# Editing a minibinder against an Allomuricauda archease domain

The target is an archease domain-containing protein from Allomuricauda.

Target sequence: MTGLIQHKVGNEIKVLAPTLGKLFKDNLGAMNDILKERACDKVTHFDCLMRLEVAASNTNDLLVNFLSGILELSFEQKALFCNVYFSELTEKKVVVQLFGIWRGPLNGSIKISCDNAYVKKNGDNIWESQILFDF

Starting binder: HLRFRVEGEILFVLSEDGRVLEEIEIKMKYEQRRVLVSTEADGDDYVATIERRGDRLAYVEALNLDTGQVYPAQ

In silico complex, binder last:
């Protein structure tokens, strides 16, 4: 099995991915779907472009910082950043170009929780993450 | 990689050897437009930037979102 695997248990989102980039993209996709269901399904053009740079001492905090930074930008710009280009992505640093669309009202109740959150590379060389979204 | 050309208000998406794969109508709302392009022939996602130059539209560049390579207008 390749590609995105998401398991939603309550507000917890679990992602399995073959690369760190795919892991980050799939978590972002899950967050975007919570912000506005299916709004990224039929993207043909972008309305805004933003740049984000975040770092952390471990990959779990990095993923949380990545998602939190984009969440803040989404509310500031009233946009969903459906597509990204990573100019730098390591286990401790992200520099990313964000491609956004304007999509009306977003779910303003979403919060990202560190409770039970993790990122790990399992024994099959597969990245796995779990992030709790309160909404 | 894909190649891109703008004539009138149409973005032409070309294979590397110059065959037209797709024609996309450009609906300019602002001075620049960023179009997401994906084709089965290439498999990668591209963002093509088109800008208004006077009463004409011009292709500026495309970014391959999977590789980071930029293909500027010739």
């Amino acid at each position: 099995m390749t590609g995105l695997i998401q398991h939603k248990v309550g507000n917890e989102i679990k992602v399995l991915a073959p690369t760190l980039g795919k892991l980050f993209k799939d978590n972002l996709g899950a967050m975007n779907d919570i912000l506005k269901e299916r709004a990224c399904d039929k993207v043909t053009h972008f309305d805004c472009l933003m740049r984000l740079e975040v770092a952390a001492s471990n990959t779990n905090d990095l993923l949380v910082n990545f998602l939190s930074g984009i969440l803040e930008l989404s509310f500031e710009q009233k946009a969903l950043f459906c597509n990204v280009y990573f100019s730098e992505l390591t286990e401790k640093k992200v520099v990313v170009q964000l491609f956004g669309i304007w999509r009306g009202p977003l779910n303003g109740s979403i919060k990202i929780s560190c409770d039970n959150a993790y990122v790990k590379k399992n024994g099959d060389n597969i990245w796995e993450s779990q992030i709790l979204f309160d909404f | 990689h894909l190649r891109f050309r703008v004539e009138g208000e149409i973005l032409f998406v070309l294979s590397e050897d110059g065959r037209v794969l797709e024609e996309i109508e450009i609906k300019m709302k602002y001075e620049q437009r960023r179009v997401l392009v994906s084709t089965e022939a290439d498999g990668d996602d591209y963002v093509a930037t088109i800008e208004r130059r006077g009463d004409r539209l011009a292709y500026v560049e495309a970014l391959n979102l999977d590789t980071g390579q930029v293909y500027p207008a010739q």

Nothing here was measured: every structure and every effect on binding is a computer prediction.

## The binder's fourth strand

Problem 1. The starting binder is our first template, the design each trial must beat. With proline in place of its Arg34, is it predicted to gain or lose affinity?

Solution. It loses a great deal. Arg34 makes a backbone-to-backbone hydrogen bond with target Phe46, while the variant finds no reliable binding position. Proline lacks an amide hydrogen and constrains the backbone, which probably spoils this pairing.

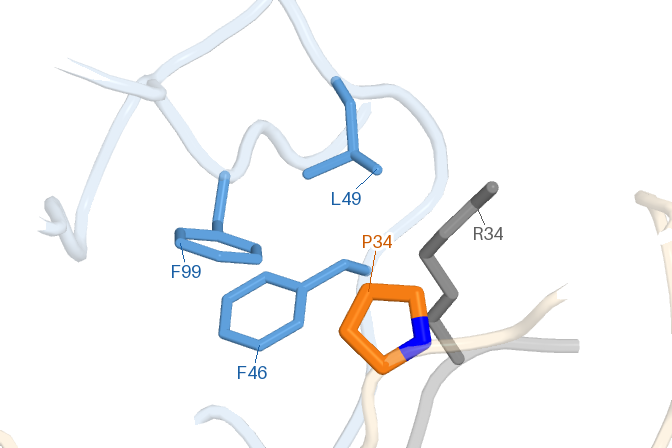
Proline in place of binder Arg34 near target Phe46, Leu49 and Phe99, with the old side chain gray, the new one orange and target residues blue. These views use one predicted model apiece and draw its polar contacts as dashes; the discussion ignores those that don't recur across predictions.

Problem 2. Does serine in place of binder Leu36 favor or disfavor predicted binding?

Solution. It strongly disfavors it. Leu36 rests against target Val43 and Phe46, and its backbone hydrogen-bonds to that of target Thr44. With serine, no convincing complex forms. A small polar group presumably cannot cover this greasy patch.

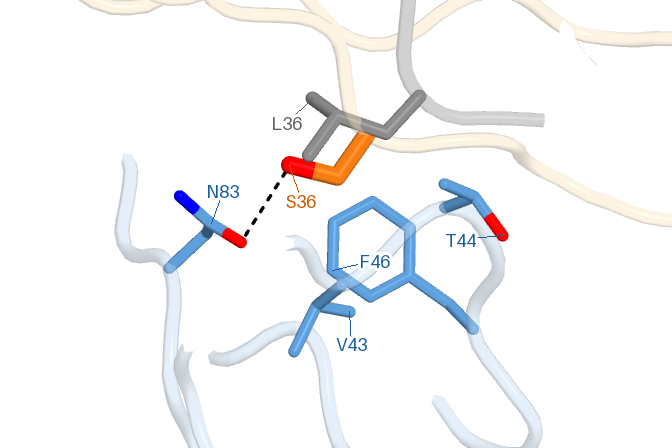
Serine in place of binder Leu36, with target Val43, Thr44, Phe46 and Asn83.

Problem 3. Give a verdict on methionine in place of binder Leu36: tighter, looser or the same?

Solution. Much looser, by prediction. Methionine is hydrophobic and close to leucine in size, yet the docking becomes uncertain. Leucine's branched shape may matter against target Val43 and Phe46.

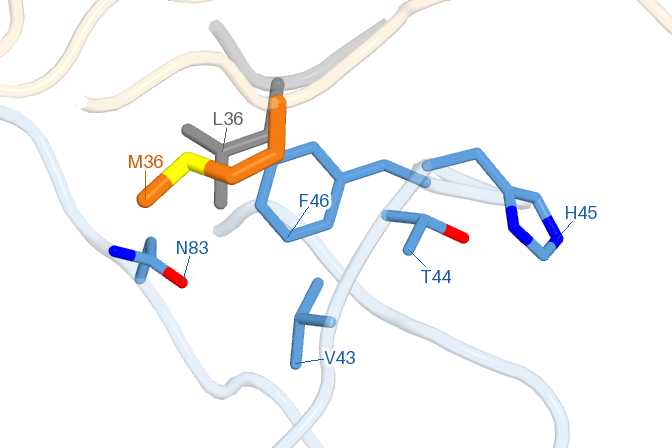
Methionine in place of binder Leu36, with target Val43, Thr44, His45, Phe46 and Asn83.

## The binder strands facing target Phe46 and Phe99

Problem 4. Would discarding phenylalanine in place of binder Val47 mean missing a better binder?

Solution. No, predicted binding declines sharply. Val47, on the fifth strand, nestles against target Phe46 and Phe99. The variant has no dependable placement, perhaps because a third ring crowds those two.

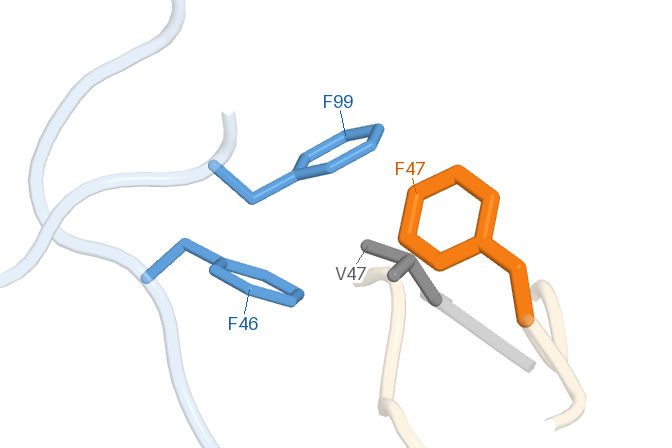
Phenylalanine in place of binder Val47, with target Phe46 and Phe99.

Problem 5. Would glutamine in place of binder Leu36 be expected to raise or lower binding?

Solution. Lower it, by a lot. Leucine's packing against target Val43 and Phe46 gives way to an ill-defined complex. Glutamine has the reach, but its polar amide is probably a poor partner for these nonpolar side chains.

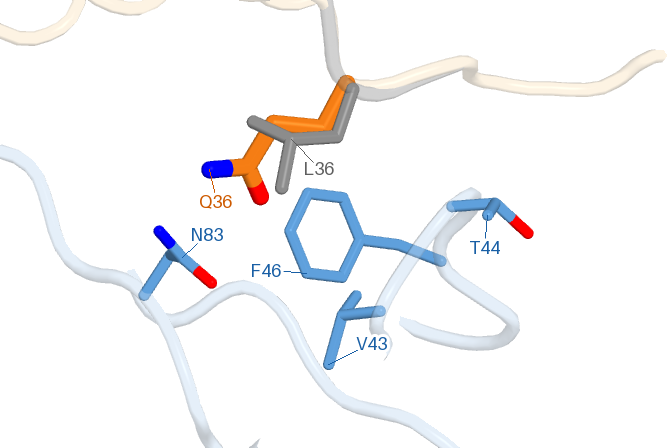
Glutamine in place of binder Leu36, overlaid on the template's pose, with target Val43, Thr44, Phe46 and Asn83.

Problem 6. Does lysine in place of binder Leu63 leave predicted affinity intact?

Solution. No, it drops steeply. Leu63, on the sixth strand, lies against target Tyr85 and Phe99, whereas the lysine variant does not dock convincingly. A flexible, charged chain likely covers those rings poorly.

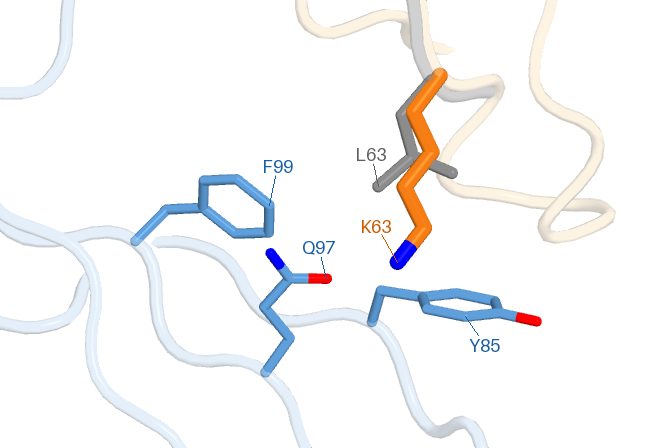
Lysine in place of binder Leu63, overlaid on the template's pose, with target Tyr85, Gln97 and Phe99.

Problem 7. Does the variant with valine in place of binder Leu36 gain or lose predicted affinity?

Solution. Neither, roughly, so the template stays. The binder shifts: residue 36 now pairs its backbone with target Phe46 instead of Thr44, and touches target Phe46, Leu49 and Phe99. Binder Lys27 reaches target His45 and binder Lys29 forms a salt bridge with target Asp47. Meanwhile, binder Tyr30 leaves target Trp102 and binder Arg33 leaves target His45. A branched hydrophobic residue seems acceptable here, though valine sits differently.

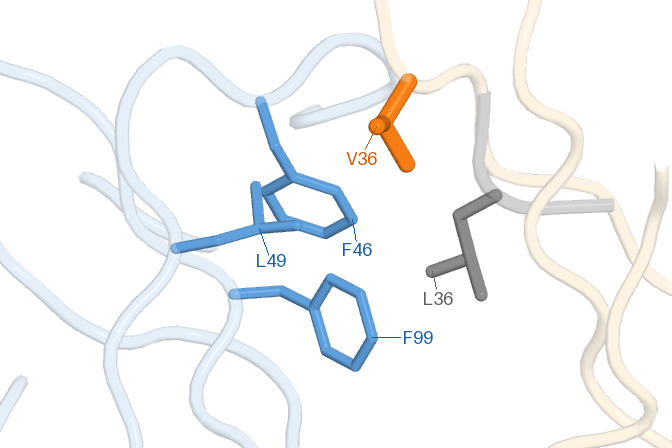
Valine in place of binder Leu36, with the old binder overlaid on the new pose beside target Phe46, Leu49 and Phe99.

Problem 8. Is predicted binding favored or disfavored by serine in place of binder Val35?

Solution. Heavily disfavored, with no trustworthy complex. Val35 only grazes target Thr44 and His45, so contacts hardly explain this. Valine suits beta strands and may help hold the fourth strand in shape.

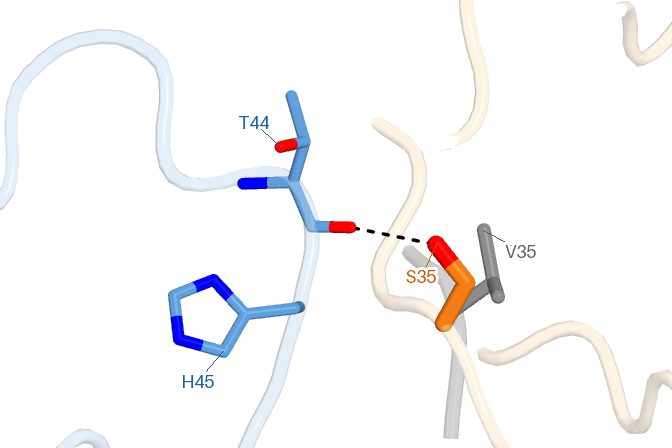
Serine in place of binder Val35, with target Thr44 and His45.

Problem 9. What is the verdict on tyrosine in place of binder Arg34: tighter, looser or the same?

Solution. About the same in the prediction, and the edit is not kept. Tyrosine preserves the backbone bond to target Phe46 and adds packing along target Phe46, Asp47, Cys48 and Leu49. Binder Glu25 gains a hydrogen bond to target His45, while binder Arg33 trades its bond there for links to target Phe46 and Asp47. However, binder Leu36 loses target Val43, and binder Val47 loses target Phe46. The gains and losses may cancel.

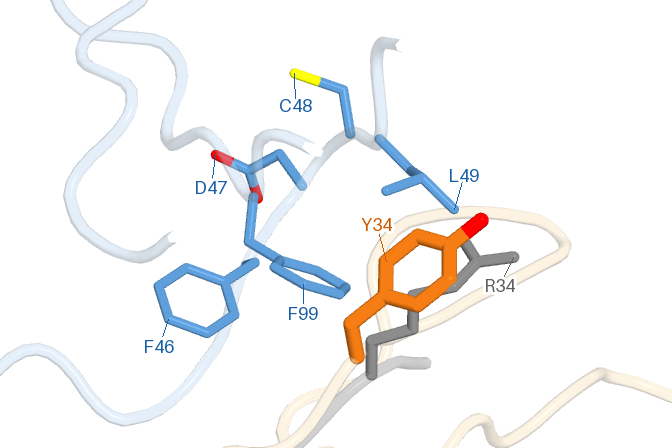
Tyrosine in place of binder Arg34, with target Phe46, Asp47, Cys48, Leu49 and Phe99.

Problem 10. Would we overlook a better binder by skipping tryptophan in place of binder Val47?

Solution. No, binding is predicted to be far weaker. Valine's fit against target Phe46 and Phe99 is replaced by an unsettled complex. Both aromatic replacements fare badly, suggesting that space is limited.

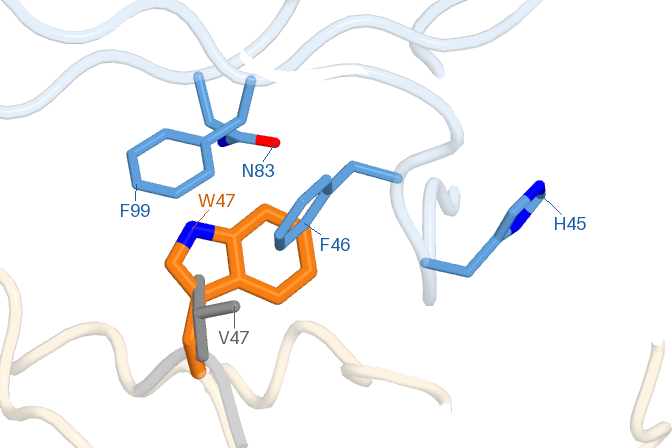
Tryptophan in place of binder Val47, with target His45, Phe46, Asn83 and Phe99.

## The binder's sixth strand and the loop beyond

Problem 11. Should we expect tyrosine in place of binder Asp66 to raise or lower binding?

Solution. Raise it substantially, and this variant becomes the template. Neither residue at this loop position touches the target consistently, so the effect appears indirect and its cause is unclear. Elsewhere, binder Lys27 gains packing and a backbone hydrogen bond with target His45. Binder Arg33 moves its hydrogen bond from target His45 to the backbone of target Phe46, and binder Tyr30 lets go of target Trp102.

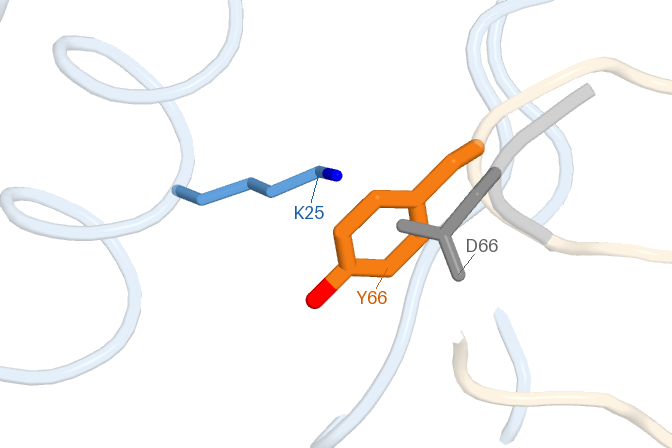
Tyrosine in place of binder Asp66, with target Lys25.

Problem 12. Does predicted affinity survive alanine in place of binder Leu63?

Solution. No, it falls a long way. In the new template Leu63 leans on target Tyr85, and with alanine the binder's position is doubtful. A lone methyl group is probably too short to reach the ring.

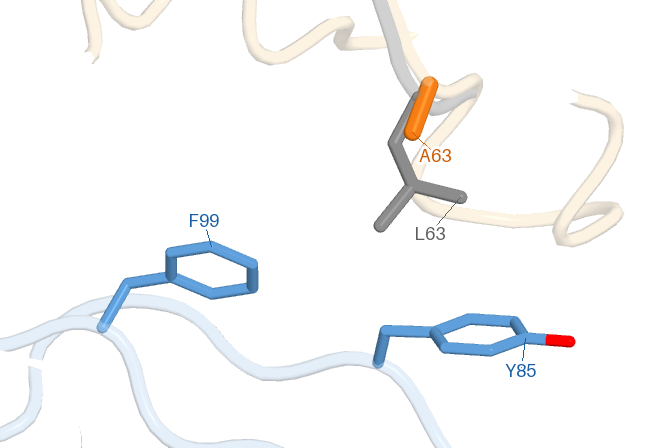
Alanine in place of binder Leu63, overlaid on the template's pose, with target Tyr85 and Phe99.

## Around target His45, Asp47 and the aromatic patch

Problem 13. With glutamine in place of binder Arg33, on the fourth strand, is affinity predicted to be gained or lost?

Solution. Gained, and the edit joins Tyr66 in the template. Glutamine keeps arginine's packing on target His45 and its hydrogen bond to the backbone of target Phe46, but gives up a salt bridge with target Asp47. Binder Lys29 takes over that bridge, and binder Tyr30 hydrogen-bonds to and rests on the same aspartate. Binder Lys27 stops packing on target His45. The shorter, neutral side chain may leave room for the loop to engage the aspartate.

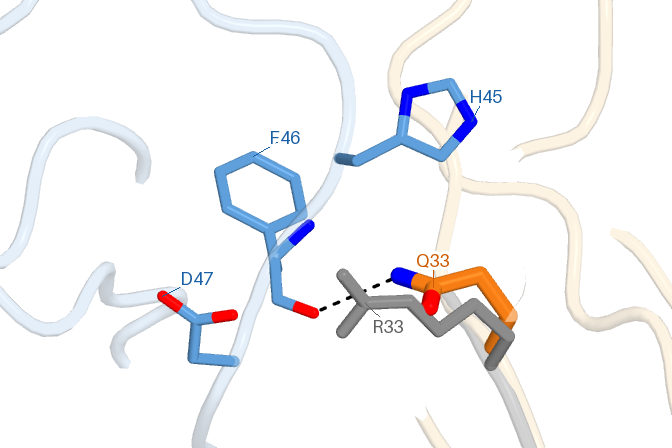
Glutamine in place of binder Arg33, with target His45, Phe46 and Asp47.

Problem 14. On this updated template, does alanine in place of binder Leu63 favor predicted binding?

Solution. It strongly disfavors it, as before. Leucine still contacts target Tyr85, and trimming it leaves no credible complex. The new bonds at target Asp47 apparently cannot compensate.

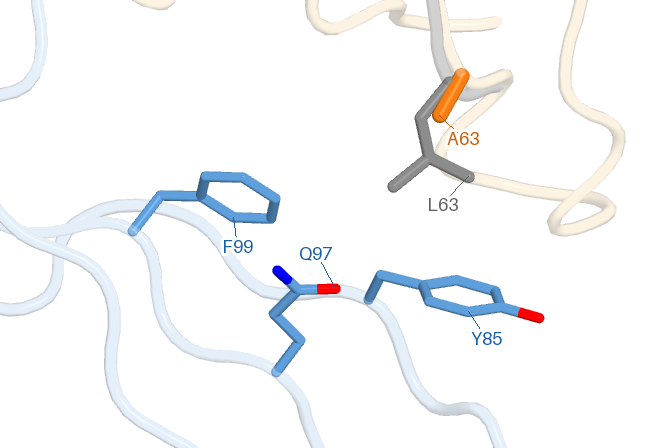
Alanine in place of binder Leu63, overlaid on the updated template's pose, with target Tyr85, Gln97 and Phe99.

Problem 15. Judge arginine in place of binder Lys27: is modelled binding tighter, looser or the same?

Solution. Much the same, so lysine stays. Both loop residues hydrogen-bond to target His45 through their backbone, and arginine adds some packing on it. The shared backbone bond may be why the swap matters little.

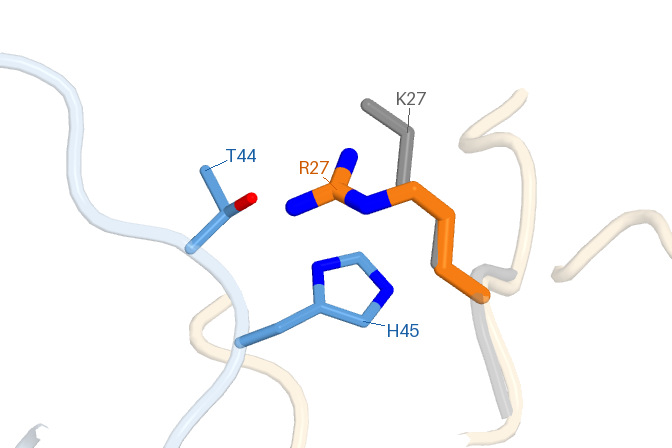
Arginine in place of binder Lys27, with target Thr44 and His45.

Problem 16. If we set aside lysine in place of binder Leu36, do we miss a better binder?

Solution. No, expected binding is far worse. Leu36 now packs against target Thr44, Phe46 and Asn83 and keeps its backbone bond to Thr44. The lysine variant has no well-defined binding mode, plausibly because it is unbranched and brings a charge beside the target's phenyl ring.

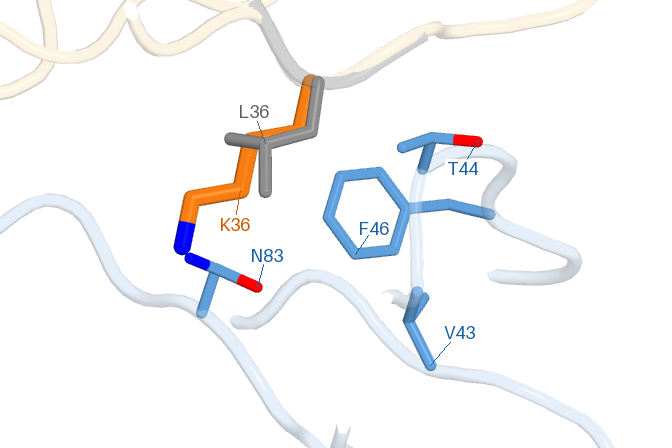
Lysine in place of binder Leu36, overlaid on the template's pose, with target Val43, Thr44, Phe46 and Asn83.

Problem 17. Is phenylalanine in place of binder Leu65 likely to raise or lower predicted binding?

Solution. Lower it markedly. Either residue at this loop position touches target Phe99, but with phenylalanine, binder Leu36 loses target Asn83 and binder Val47 loses target Phe46. The larger ring may prop the surfaces apart.

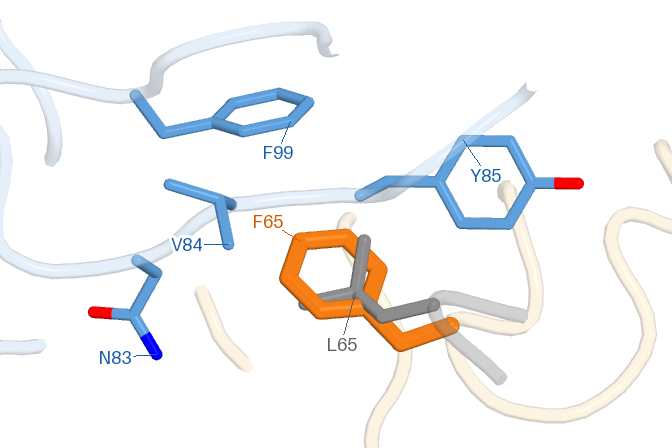
Phenylalanine in place of binder Leu65, with target Asn83, Val84, Tyr85 and Phe99.

## What the target wants

The best design carries tyrosine in place of Asp66 and glutamine in place of Arg33. It is predicted to bind far better than the starting binder, with a confidently modelled interface.

Final binder: HLRFRVEGEILFVLSEDGRVLEEIEIKMKYEQQRVLVSTEADGDDYVATIERRGDRLAYVEALNLYTGQVYPAQ

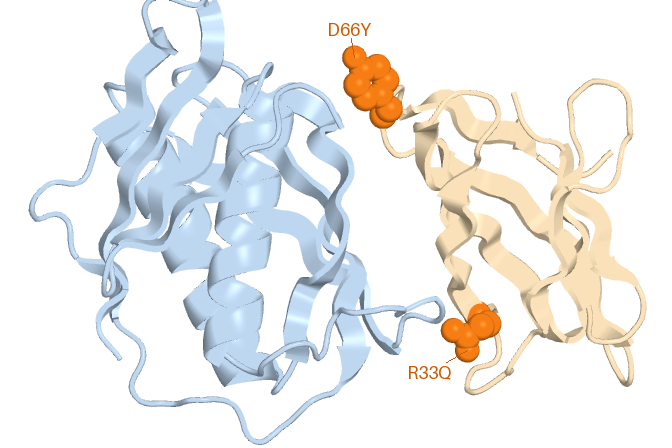
The whole final complex, with the target pale blue, the binder pale orange and the side chains that differ from the start as orange spheres.

The predictions favor a binder strand that pairs with the target backbone at Thr44 and Phe46, through binder positions 36 and 34. Position 34 accepts arginine or tyrosine, and position 35 prefers valine to serine.

They also favor branched aliphatic side chains against target Phe46, Tyr85 and Phe99: binder Leu36, Val47, Leu63 and Leu65. Valine is tolerated at 36, with a shifted pose.

At the polar edge, the favored design has binder Gln33 beside target His45, backbone bonds to that histidine from binder Glu25 and Lys27, and binder Lys29 and Tyr30 on target Asp47. Tyrosine is preferred to aspartate at binder position 66 despite making no steady contact.

In the binder, the predictions argue against proline at 34, methionine or polar residues at 36, aromatic rings at 47, alanine or lysine at 63, and phenylalanine at 65.